The target was YhcF, a DNA-binding transcriptional regulator of the GntR family, and the sequence used may represent just one domain of it. The site was a patch of helices and loops with a mixture of hydrophobic, polar and charged side chains.

Target sequence: MKRLRWALFDNRSPIYRQIAEQIKADVLNGTLQADEQVMSTNQYAAYYRINPATAAKAFQQLVDEGVLYKKRGIGMFVSPKARDDLRAQHRDRFFADIVDPMVAQANAIGIPLTDVITHITHIAGTGGTGGTGGTGGTGGTGGIAGEGGR

Starting minibinder, 91 residues: SFEEERREAVRAMRRYQERRPERYEEFRRFLREQGGAFADFDPEDIESLTKDEAAALQFQFRRFLRASGESDAEDEEVMRILERFGRARDQ

This is the structural model for those sequences.
Amino acid sequence: MKRLRWALFDNRSPIYRQIAEQIKADVLNGTLQADEQVMSTNQYAAYYRINPATAAKAFQQLVDEGVLYKKRGIGMFVSPKARDDLRAQHRDRFFADIVDPMVAQANAIGIPLTDVITHITHIAGTGGTGGTGGTGGTGGTGGIAGEGGR
Amino acid sequence: SFEEERREAVRAMRRYQERRPERYEEFRRFLREQGGAFADFDPEDIESLTKDEAAALQFQFRRFLRASGESDAEDEEVMRILERFGRARDQ
């Protein structure tokens, strides 16, 4: 069966939140651009083999958050400020949401932080500028990152 | 009609595979990494796409071109044909 791949979603959180986070990641990394029309809920559901109502809930959440906007009778589009707003939100939470938990995990499994720093320095010197625009480095999910994500 | 646009999309994708085999494989890899319905995409899959899946394919090709940062005349021809195929039926 080549039409179904469920590995994209897990059961750690509601699927509609995972969809919303995937779309926000695409906006953040530039694979969805300002004022671009996004897939309809039915098209999204068909592509990812999910319940259309679940996709609709995710898209409604994104509209409520100002990430998407509706043009009645036409579809949904990426809000012009969405990427900048998401960047600001992610910057405000970066250390608390990403760095602090990484440090705690490194300590818990016995990885010296000096090794972490060495590794970061290595990838910044060799991988952070890979390809055009310097990026294979930062992970986009569901979509290919504009800032060089995976 | 949708069936006419389907036939054009199959032919366009086959020509793309023939003329730009490395570029076509980049598109296949892009689709595989997305994990969706087209993870093992083959031009013959177009023969059985629903209208919603056709629309999704054209969205994915556009995303592919944008992610790569490049498009030539052959890329744009495929994009145009896939857009017609994806719009042949509105839902």
């Amino acid at each position: 069966m080549k039409r179904l791949r469920w590995a994209l979603f897990d059961n750690r959180s509601p699927i509609y939140r995972q969809i919303a986070e995937q779309i926000k990641a695409d906006v953040l990394n530039g694979t969805l651009q300002a004022d671009e029309q996004v897939m309809s809920t039915n098209q999204y559901a068909a592509y990812y083999r999910i319940n259309p109502a679940t996709a609709a809930k995710a898209f409604q959440q994104l509209v409520d958050e100002g990430v998407l906007y509706k043009k009645r009778g036409i579809g949904m589009f990426v809000s012009p400020k969405a990427r900048d707003d998401l960047r600001a939100q992610h910057r405000d939470r970066f250390f608390a949401d990403i760095v602090d938990p990484m440090v705690a995990q490194a300590n818990a499994i016995g990885i010296p932080l000096t090794d972490v720093i060495t590794h970061i320095t290595h990838i910044a010197g060799t991988g952070g500028t890979g390809g055009t625009g310097g990026t294979g480095g930062t992970g986009g999910t569901g979509g290919i990152a504009g800032e060089g994500g995976r | 009609s949708f069936e006419e646009e389907r036939r054009e999309a199959v032919r366009a994708m086959r020509r793309y595979q023939e003329r730009r085999p490395e570029r076509y494989e980049e598109f296949r890899r892009f689709l595989r990494e997305q994990g969706g319905a087209f993870a093992d995409f083959d031009p013959e899959d177009i023969e059985s796409l629903t209208k919603d899946e056709a629309a999704a394919l054209q969205f994915q090709f556009r995303r592919f071109l944008r992610a790569s940062g490049e498009s030539d005349a052959e890329d744009e021809e495929v994009m145009r044909i896939l857009e017609r195929f994806g719009r042949a039926r509105d839902q």

All structures and binding effects described here were predicted rather than measured, and may be mistaken.

In the starting model, a binder loop carrying Ala37 and Phe38 lay against target Tyr47, with Ala37 making a backbone-to-backbone hydrogen bond to it. On binder helix 4, Asp52 and Ala55 met target Gln43, Ala56 and Gln60 met target Tyr47, and Phe59 rested on target Val38 and Met39. Salt bridges joined binder Glu53 to target Arg49, binder Arg63 to target Asp26, and binder Arg62 and Arg66 to target Glu36. This design was the first baseline, and each binder mutant was made from and compared with the baseline of the time.

L31R+F59R ranked far worse. Binder Leu31 had only grazed target Tyr47, whereas Phe59 had covered target Val38 and Met39, and the mutant could not be placed reliably on the target. A charged side chain probably suited that hydrophobic patch poorly, although either arginine could have contributed.

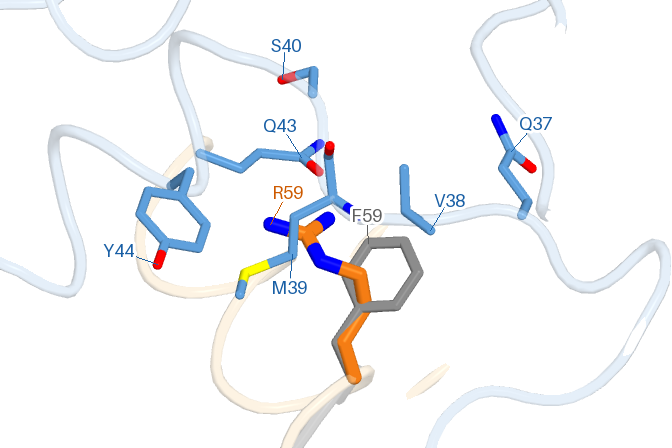
F59R overlaid on the baseline pose near target Val38 and Met39, with the old side chain gray, the new one orange and target residues blue. Each close-up shows one of several predicted models, with close polar atoms joined by dashes; the text counts only contacts that most of the models share.

F30I+R32M+F38Y+L49K left predicted affinity about the same and was not kept. Binder Tyr38 leaned on target Tyr47 as the phenylalanine had, and the other mutated positions made no lasting target contact before or after. The binder shifted, its Gln34 hydrogen-bonding to target Tyr47 while its Glu53 and Ala56 reached target Ala46 and Met39, respectively. These added contacts brought no net advantage.

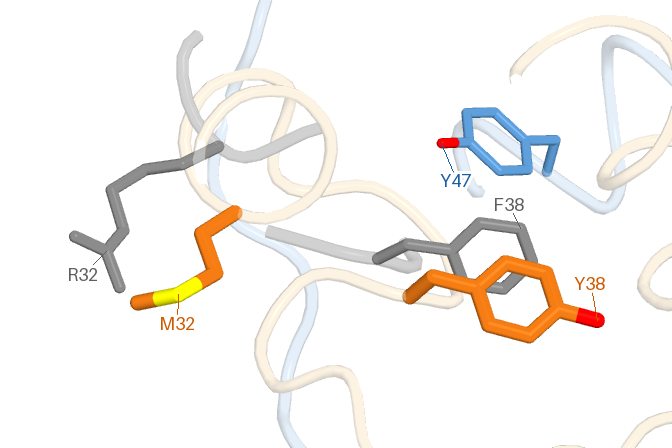
F38Y and R32M, shown with target Tyr47.

D42R+F59S sharply decreased predicted affinity. No dependable model of the complex emerged. Binder Asp42 had held no steady target contact, so the likelier cause was the exchange of the Phe59 ring for a small polar serine, which would leave target Val38 and Met39 poorly covered.

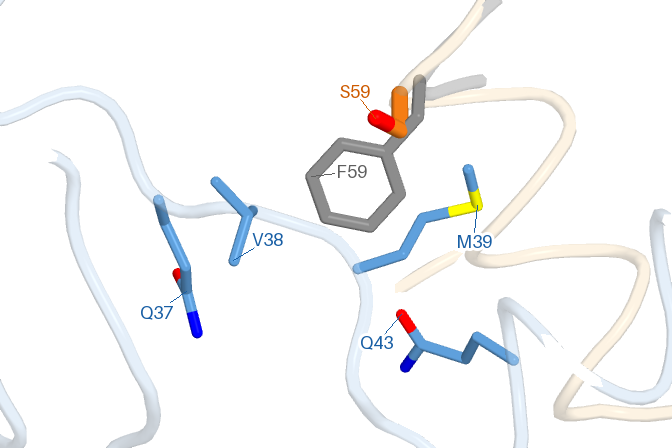
F59S beside target Gln37, Val38, Met39 and Gln43.

F38M+D45N+A56L+Q60V was predicted to destabilize the complex severely. Binder Phe38, Ala56 and Gln60 had all touched target Tyr47, while Asp45 had no regular partner on the target. The mutant's position was uncertain, perhaps because so much of the surface around that tyrosine had been reshaped at once.

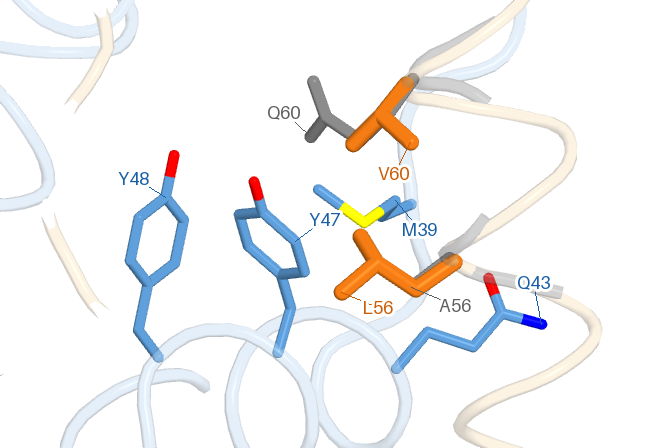
A56L and Q60V overlaid on the baseline pose, with target Met39, Gln43, Tyr47 and Tyr48.

With F59I+R62K, predicted affinity decreased. Both mutations preserved broad chemical character, yet the binder had no well-defined placement. Isoleucine may have covered target Val38 and Met39 less well than a flat ring, and lysine may have been a poorer partner than arginine for target Glu36.

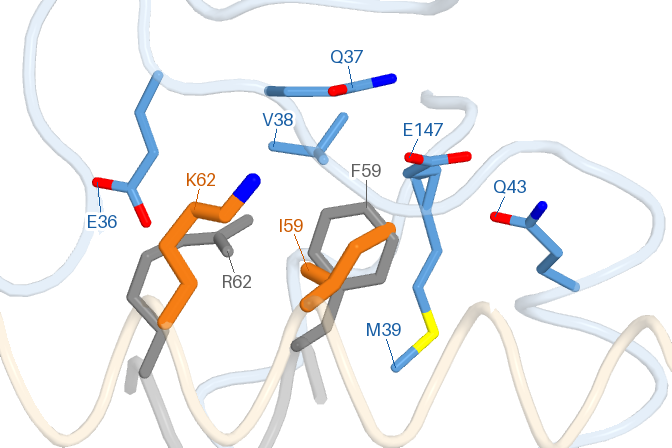
F59I and R62K near target Glu36, Val38 and Met39.

The D52L+A56L mutant ranked far below the baseline. Binder Asp52 had lain against target Asn42 and Gln43, and binder Ala56 against target Tyr47, but the new contacts could not be modelled with confidence. Leucine could have been a poor match for the polar amides at the first position, too bulky at the second, or both.

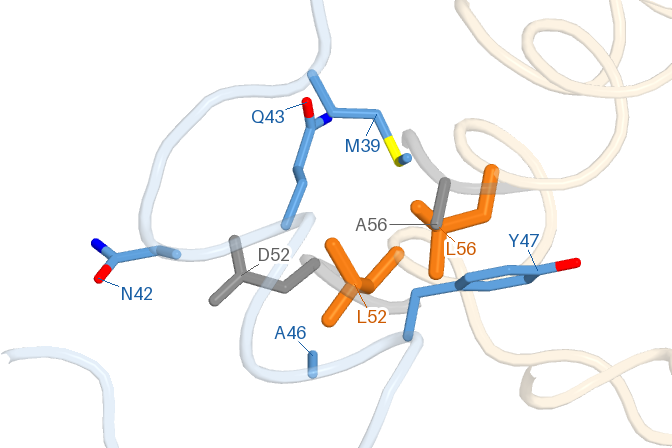
D52L and A56L near target Asn42, Gln43 and Tyr47.

Q34R+A37I increased predicted affinity and became the baseline. On binder helix 2, Gln34 had only brushed the target, whereas Arg34 formed a salt bridge with target Asp26 and a backbone hydrogen bond with target Tyr48. Binder Ile37 kept the backbone bond to target Tyr47 and extended its packing to target Arg49. Meanwhile, binder Arg63 moved from target Asp26 to Glu36 and Leu32, and binder Arg66 lost its bond to the backbone of target Thr31. Both the new charge pair and the larger loop side chain plausibly helped, but neither was tested alone.

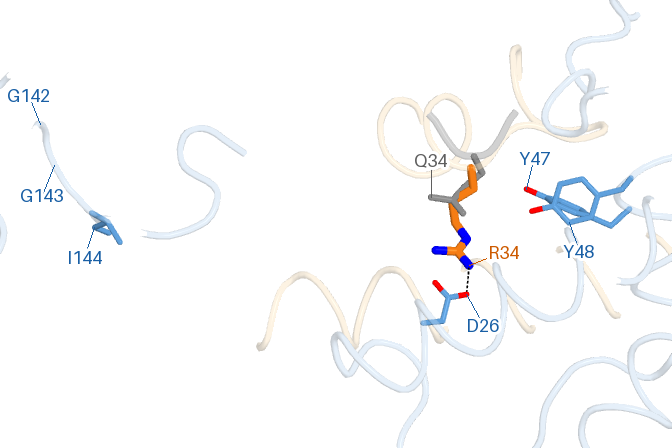
Q34R with target Asp26, Tyr47 and Tyr48.

F38L+R63K was predicted to stabilize the complex further, and both mutations were carried forward. Binder Leu38 still lay against target Tyr47, so that contact did not require an aromatic ring. Binder Lys63 paired with target Asp26 instead of Glu36 and rested along target Thr31 and Leu32. Binder Ala56 and Gln60 both reached target Met39, and Gln60 hydrogen-bonded to target Tyr48, although backbone bonds from binder Arg34 and Gly35 to target Tyr48 and Tyr47 disappeared. A closer fit of helix 4 may have outweighed those losses.

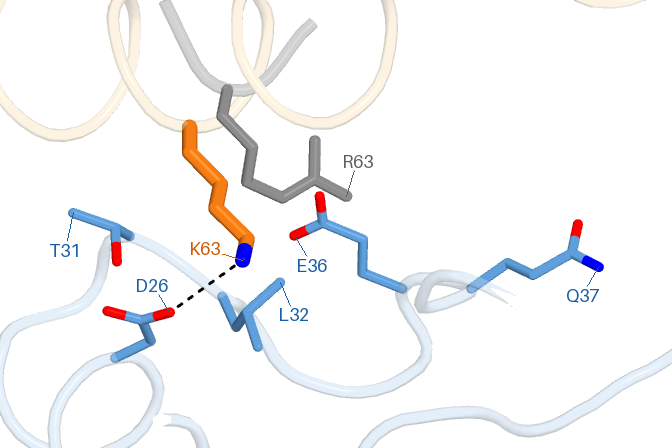
R63K among target Asp26, Thr31, Leu32 and Glu36.

Predicted affinity decreased steeply with G35M+S48Q. Both binder positions had made only glancing contacts. Now Met35 lay on target Ala7 and Leu8 and made a backbone hydrogen bond to target Tyr47, while Gln48 met target Met1. These gains did not explain the result, though the loop may have depended on the backbone freedom of glycine.

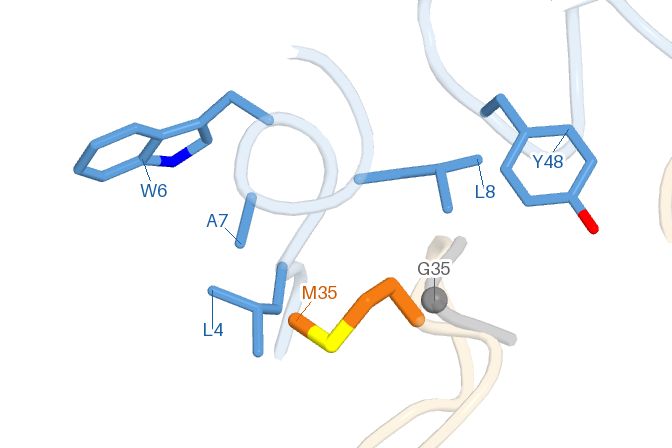
G35M near target Trp6, Ala7, Leu8 and Tyr48.

D40E+A56M ranked far worse. Binder Glu40 reached target Leu4, where the aspartate had skimmed Lys2 and Arg3, and binder Met56 added target Gln43 to the alanine's contacts. However, the binder shifted: its Ala55 left target Gln43, and its Gln60 lost target Met39 and the bond to Tyr48. The long methionine may have pushed neighboring parts of helix 4 off the surface.

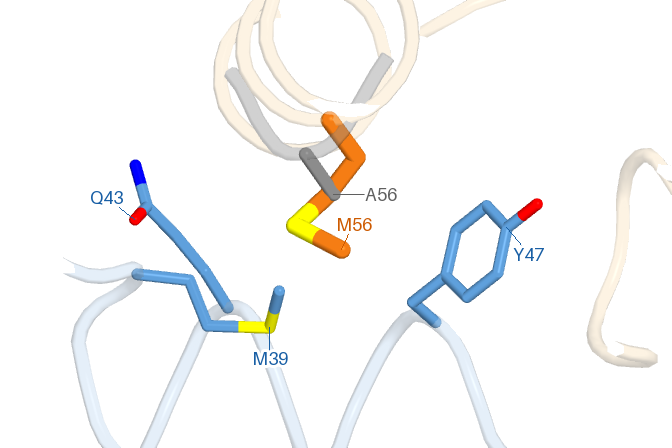
A56M against target Met39, Gln43 and Tyr47.

G36M+L49I+D52G+K63M was predicted to destabilize the complex greatly. The model settled on no trustworthy arrangement. Methionine could not replace the salt bridge from binder Lys63 to target Asp26, and glycine removed the binder Asp52 side chain beside target Gln43, possibly also loosening helix 4. Binder Gly36 and Leu49 had been marginal at the interface, but their mutations could have mattered too.

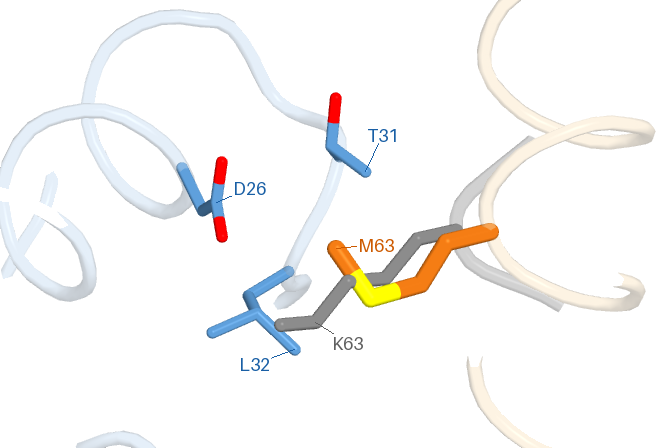
K63M beside target Asp26, Thr31 and Leu32.

E3R+S48E+Q60E+M79L ranked about level with the baseline, which stayed in place. Binder Glu60 kept the glutamine's contacts with target Met39 and Tyr47 but lost its hydrogen bond to Tyr48, while binder Lys63 gained packing against target Asp26. The other new residues made no persistent target contact. The lost bond seemed to be either dispensable or compensated.

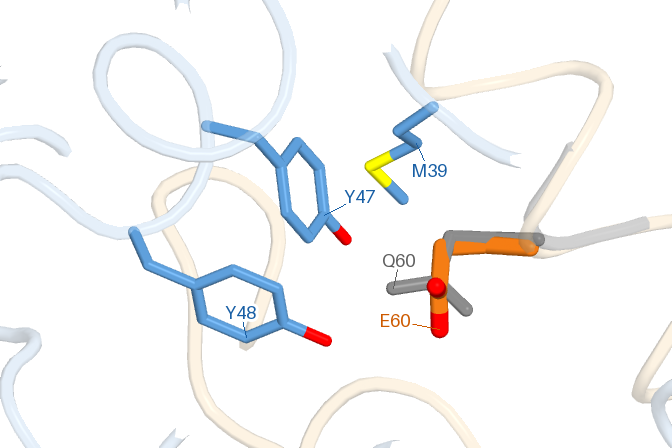
Q60E with target Met39, Tyr47 and Tyr48.

A55M+A56V brought a large decrease in predicted affinity. Binder Met55 scarcely reached target Gln43, against which the alanine had sat, while binder Val56 picked up that contact. Binder Gln60 switched its hydrogen bond from target Tyr48 to Tyr47, and binder Gly35 regained a backbone bond to target Tyr47. This face of helix 4 probably lay too close to the target to take extra bulk comfortably.

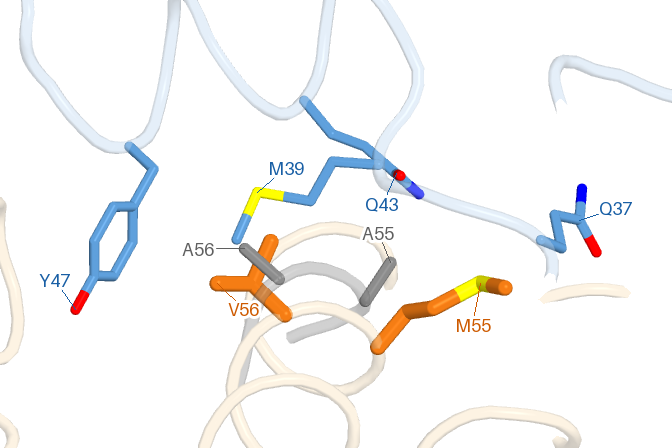
A55M and A56V near target Gln37, Met39, Gln43 and Tyr47.

The G35M+I37Y+D42W+F59I mutant ranked much worse. It replaced binder Ile37, which had lain on target Tyr47 and Arg49, and binder Phe59, which had covered target Val38 and Met39, along with the peripheral Gly35 and Asp42. No convincing complex was found. G35M and F59I had each appeared in an earlier mutant that ranked worse, so little could be inferred about the new aromatic residues.

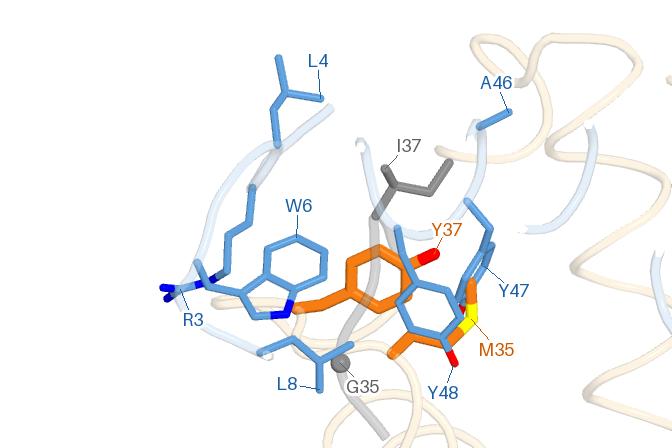
I37Y and G35M overlaid on the baseline pose, near target Trp6, Leu8, Tyr47 and Tyr48.

R62E+K63E was predicted to destabilize the complex strongly. Binder Lys63 had paired with target Asp26, and binder Arg62 had been in slight contact with target Glu36. Reversing both charges left the binding geometry unresolved, most likely because the new carboxylates were repelled by this acidic edge of the site.

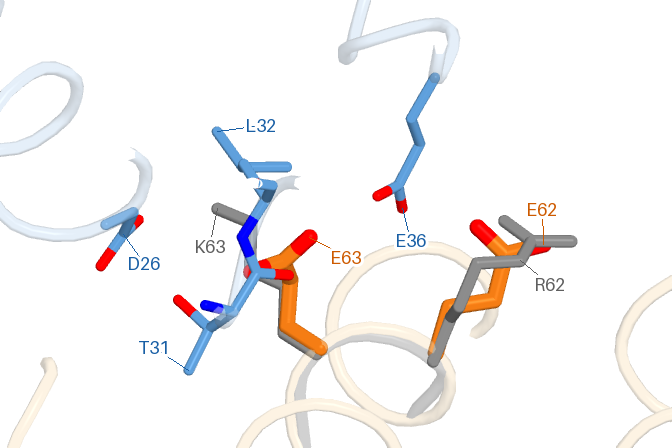
R62E and K63E overlaid on the baseline pose, with target Asp26, Thr31, Leu32 and Glu36.

S48E+Q60E+S68A+R89K ranked better and became the baseline. Binder Glu60 again lay on target Met39 and Tyr47 without bonding to Tyr48, and binder Glu48 lost the serine's faint contact with target Met1. Binder Arg62 gained a salt bridge with target Glu36, and binder Lys63 added packing against target Asp26. Since S48E and Q60E had also been in a neutral mutant, the difference presumably involved the accompanying mutations. Binder positions 68 and 89 had no steady target contact before or after, so any effect of theirs was probably indirect.

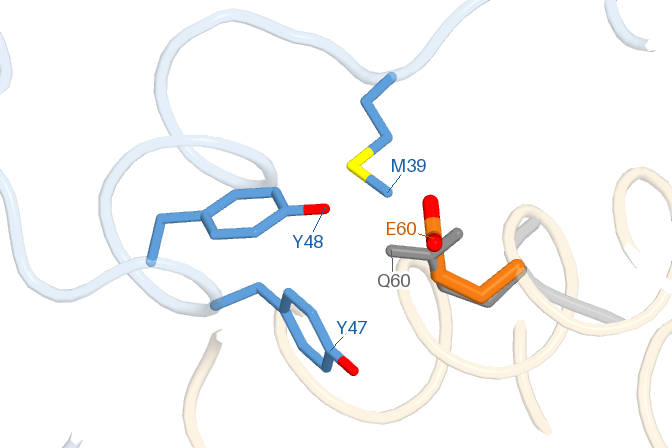
Q60E beside target Met39, Tyr47 and Tyr48.

With L38V+E53Y, predicted affinity decreased greatly. The shorter binder Val38 lost the leucine's contact with target Tyr47 and only grazed target Leu4. Binder Tyr53 kept the glutamate's contact with target Ala46 and added Leu4 and Tyr47. The new ring may have failed to make up for the lost loop contact, or may itself have crowded the loop.

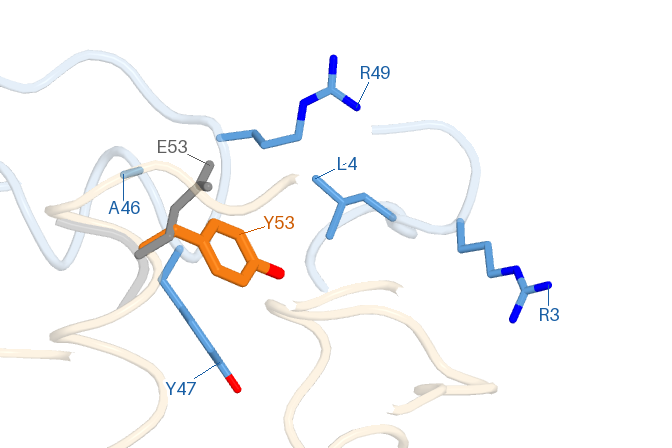
E53Y near target Leu4, Ala46, Tyr47 and Arg49.

L49F+D52F ranked far worse. Binder position 49 remained out of steady contact, and Phe52 met target Gln43 as the aspartate had. Binder Gly35 gained a backbone bond to target Tyr47, but binder Glu53, Ala55 and Ala56 lost target Ala46, Gln43 and Met39, respectively. The added bulk appeared to unseat this stretch of helix 4.

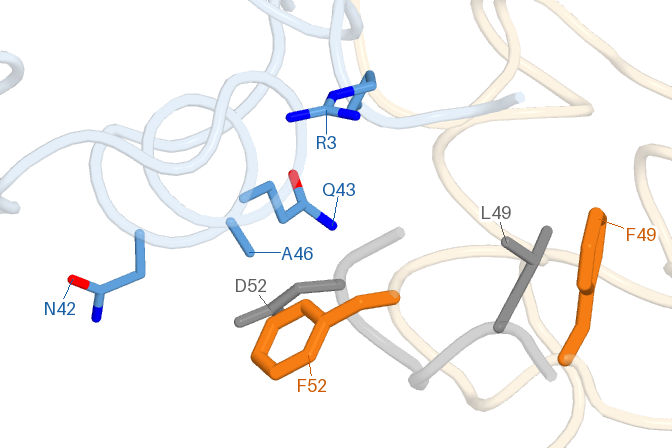
D52F and L49F with target Arg3, Asn42, Gln43 and Ala46.

The best design overall was the start with Q34R+A37I+F38L+S48E+Q60E+R63K+S68A+R89K. It ranked far better than the starting design, and its interface was predicted with confidence.

Final sequence: SFEEERREAVRAMRRYQERRPERYEEFRRFLRERGGILADFDPEDIEELTKDEAAALQFEFRKFLRAAGESDAEDEEVMRILERFGRAKDQ

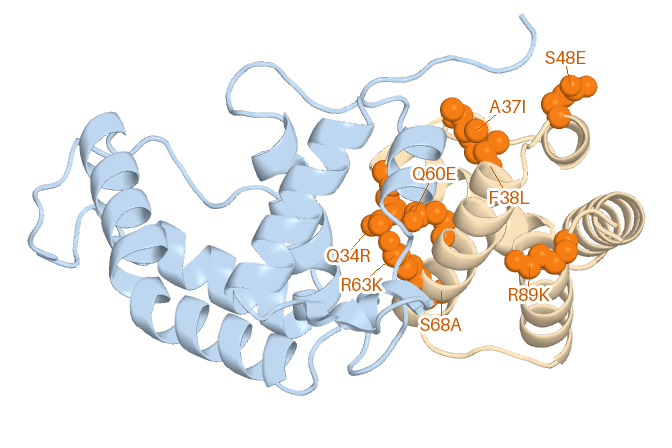
The whole final complex, with the target pale blue, the binder pale orange and side chains that differ from the start as orange spheres.

The predictions favored a binder that fitted closely around target Tyr47 and covered target Val38 and Met39. In the binder loop, that meant hydrophobic side chains such as Ile37 and Leu38, with the backbone hydrogen bond from position 37 intact. On binder helix 4, it meant an aromatic Phe59, small Ala55 and Ala56, and glutamate or glutamine at position 60, with Asp52 and Glu53 retained beside target Gln43 and Ala46. At the acidic edge, the models preferred positive charge: binder Arg34 and Lys63 for target Asp26, and binder Arg62 and Arg66 for target Glu36.

The predictions disfavored binder mutants that replaced Phe59 or Asp52, enlarged Ala55 or Ala56, put methionine in place of the loop glycines, combined Val38 with Tyr53, or removed positive charge at positions 62 and 63. Every mutation came with others, so these preferences remained inferences, best supported at binder positions 52, 56 and 59, where several different replacements all appeared in lower-ranked mutants.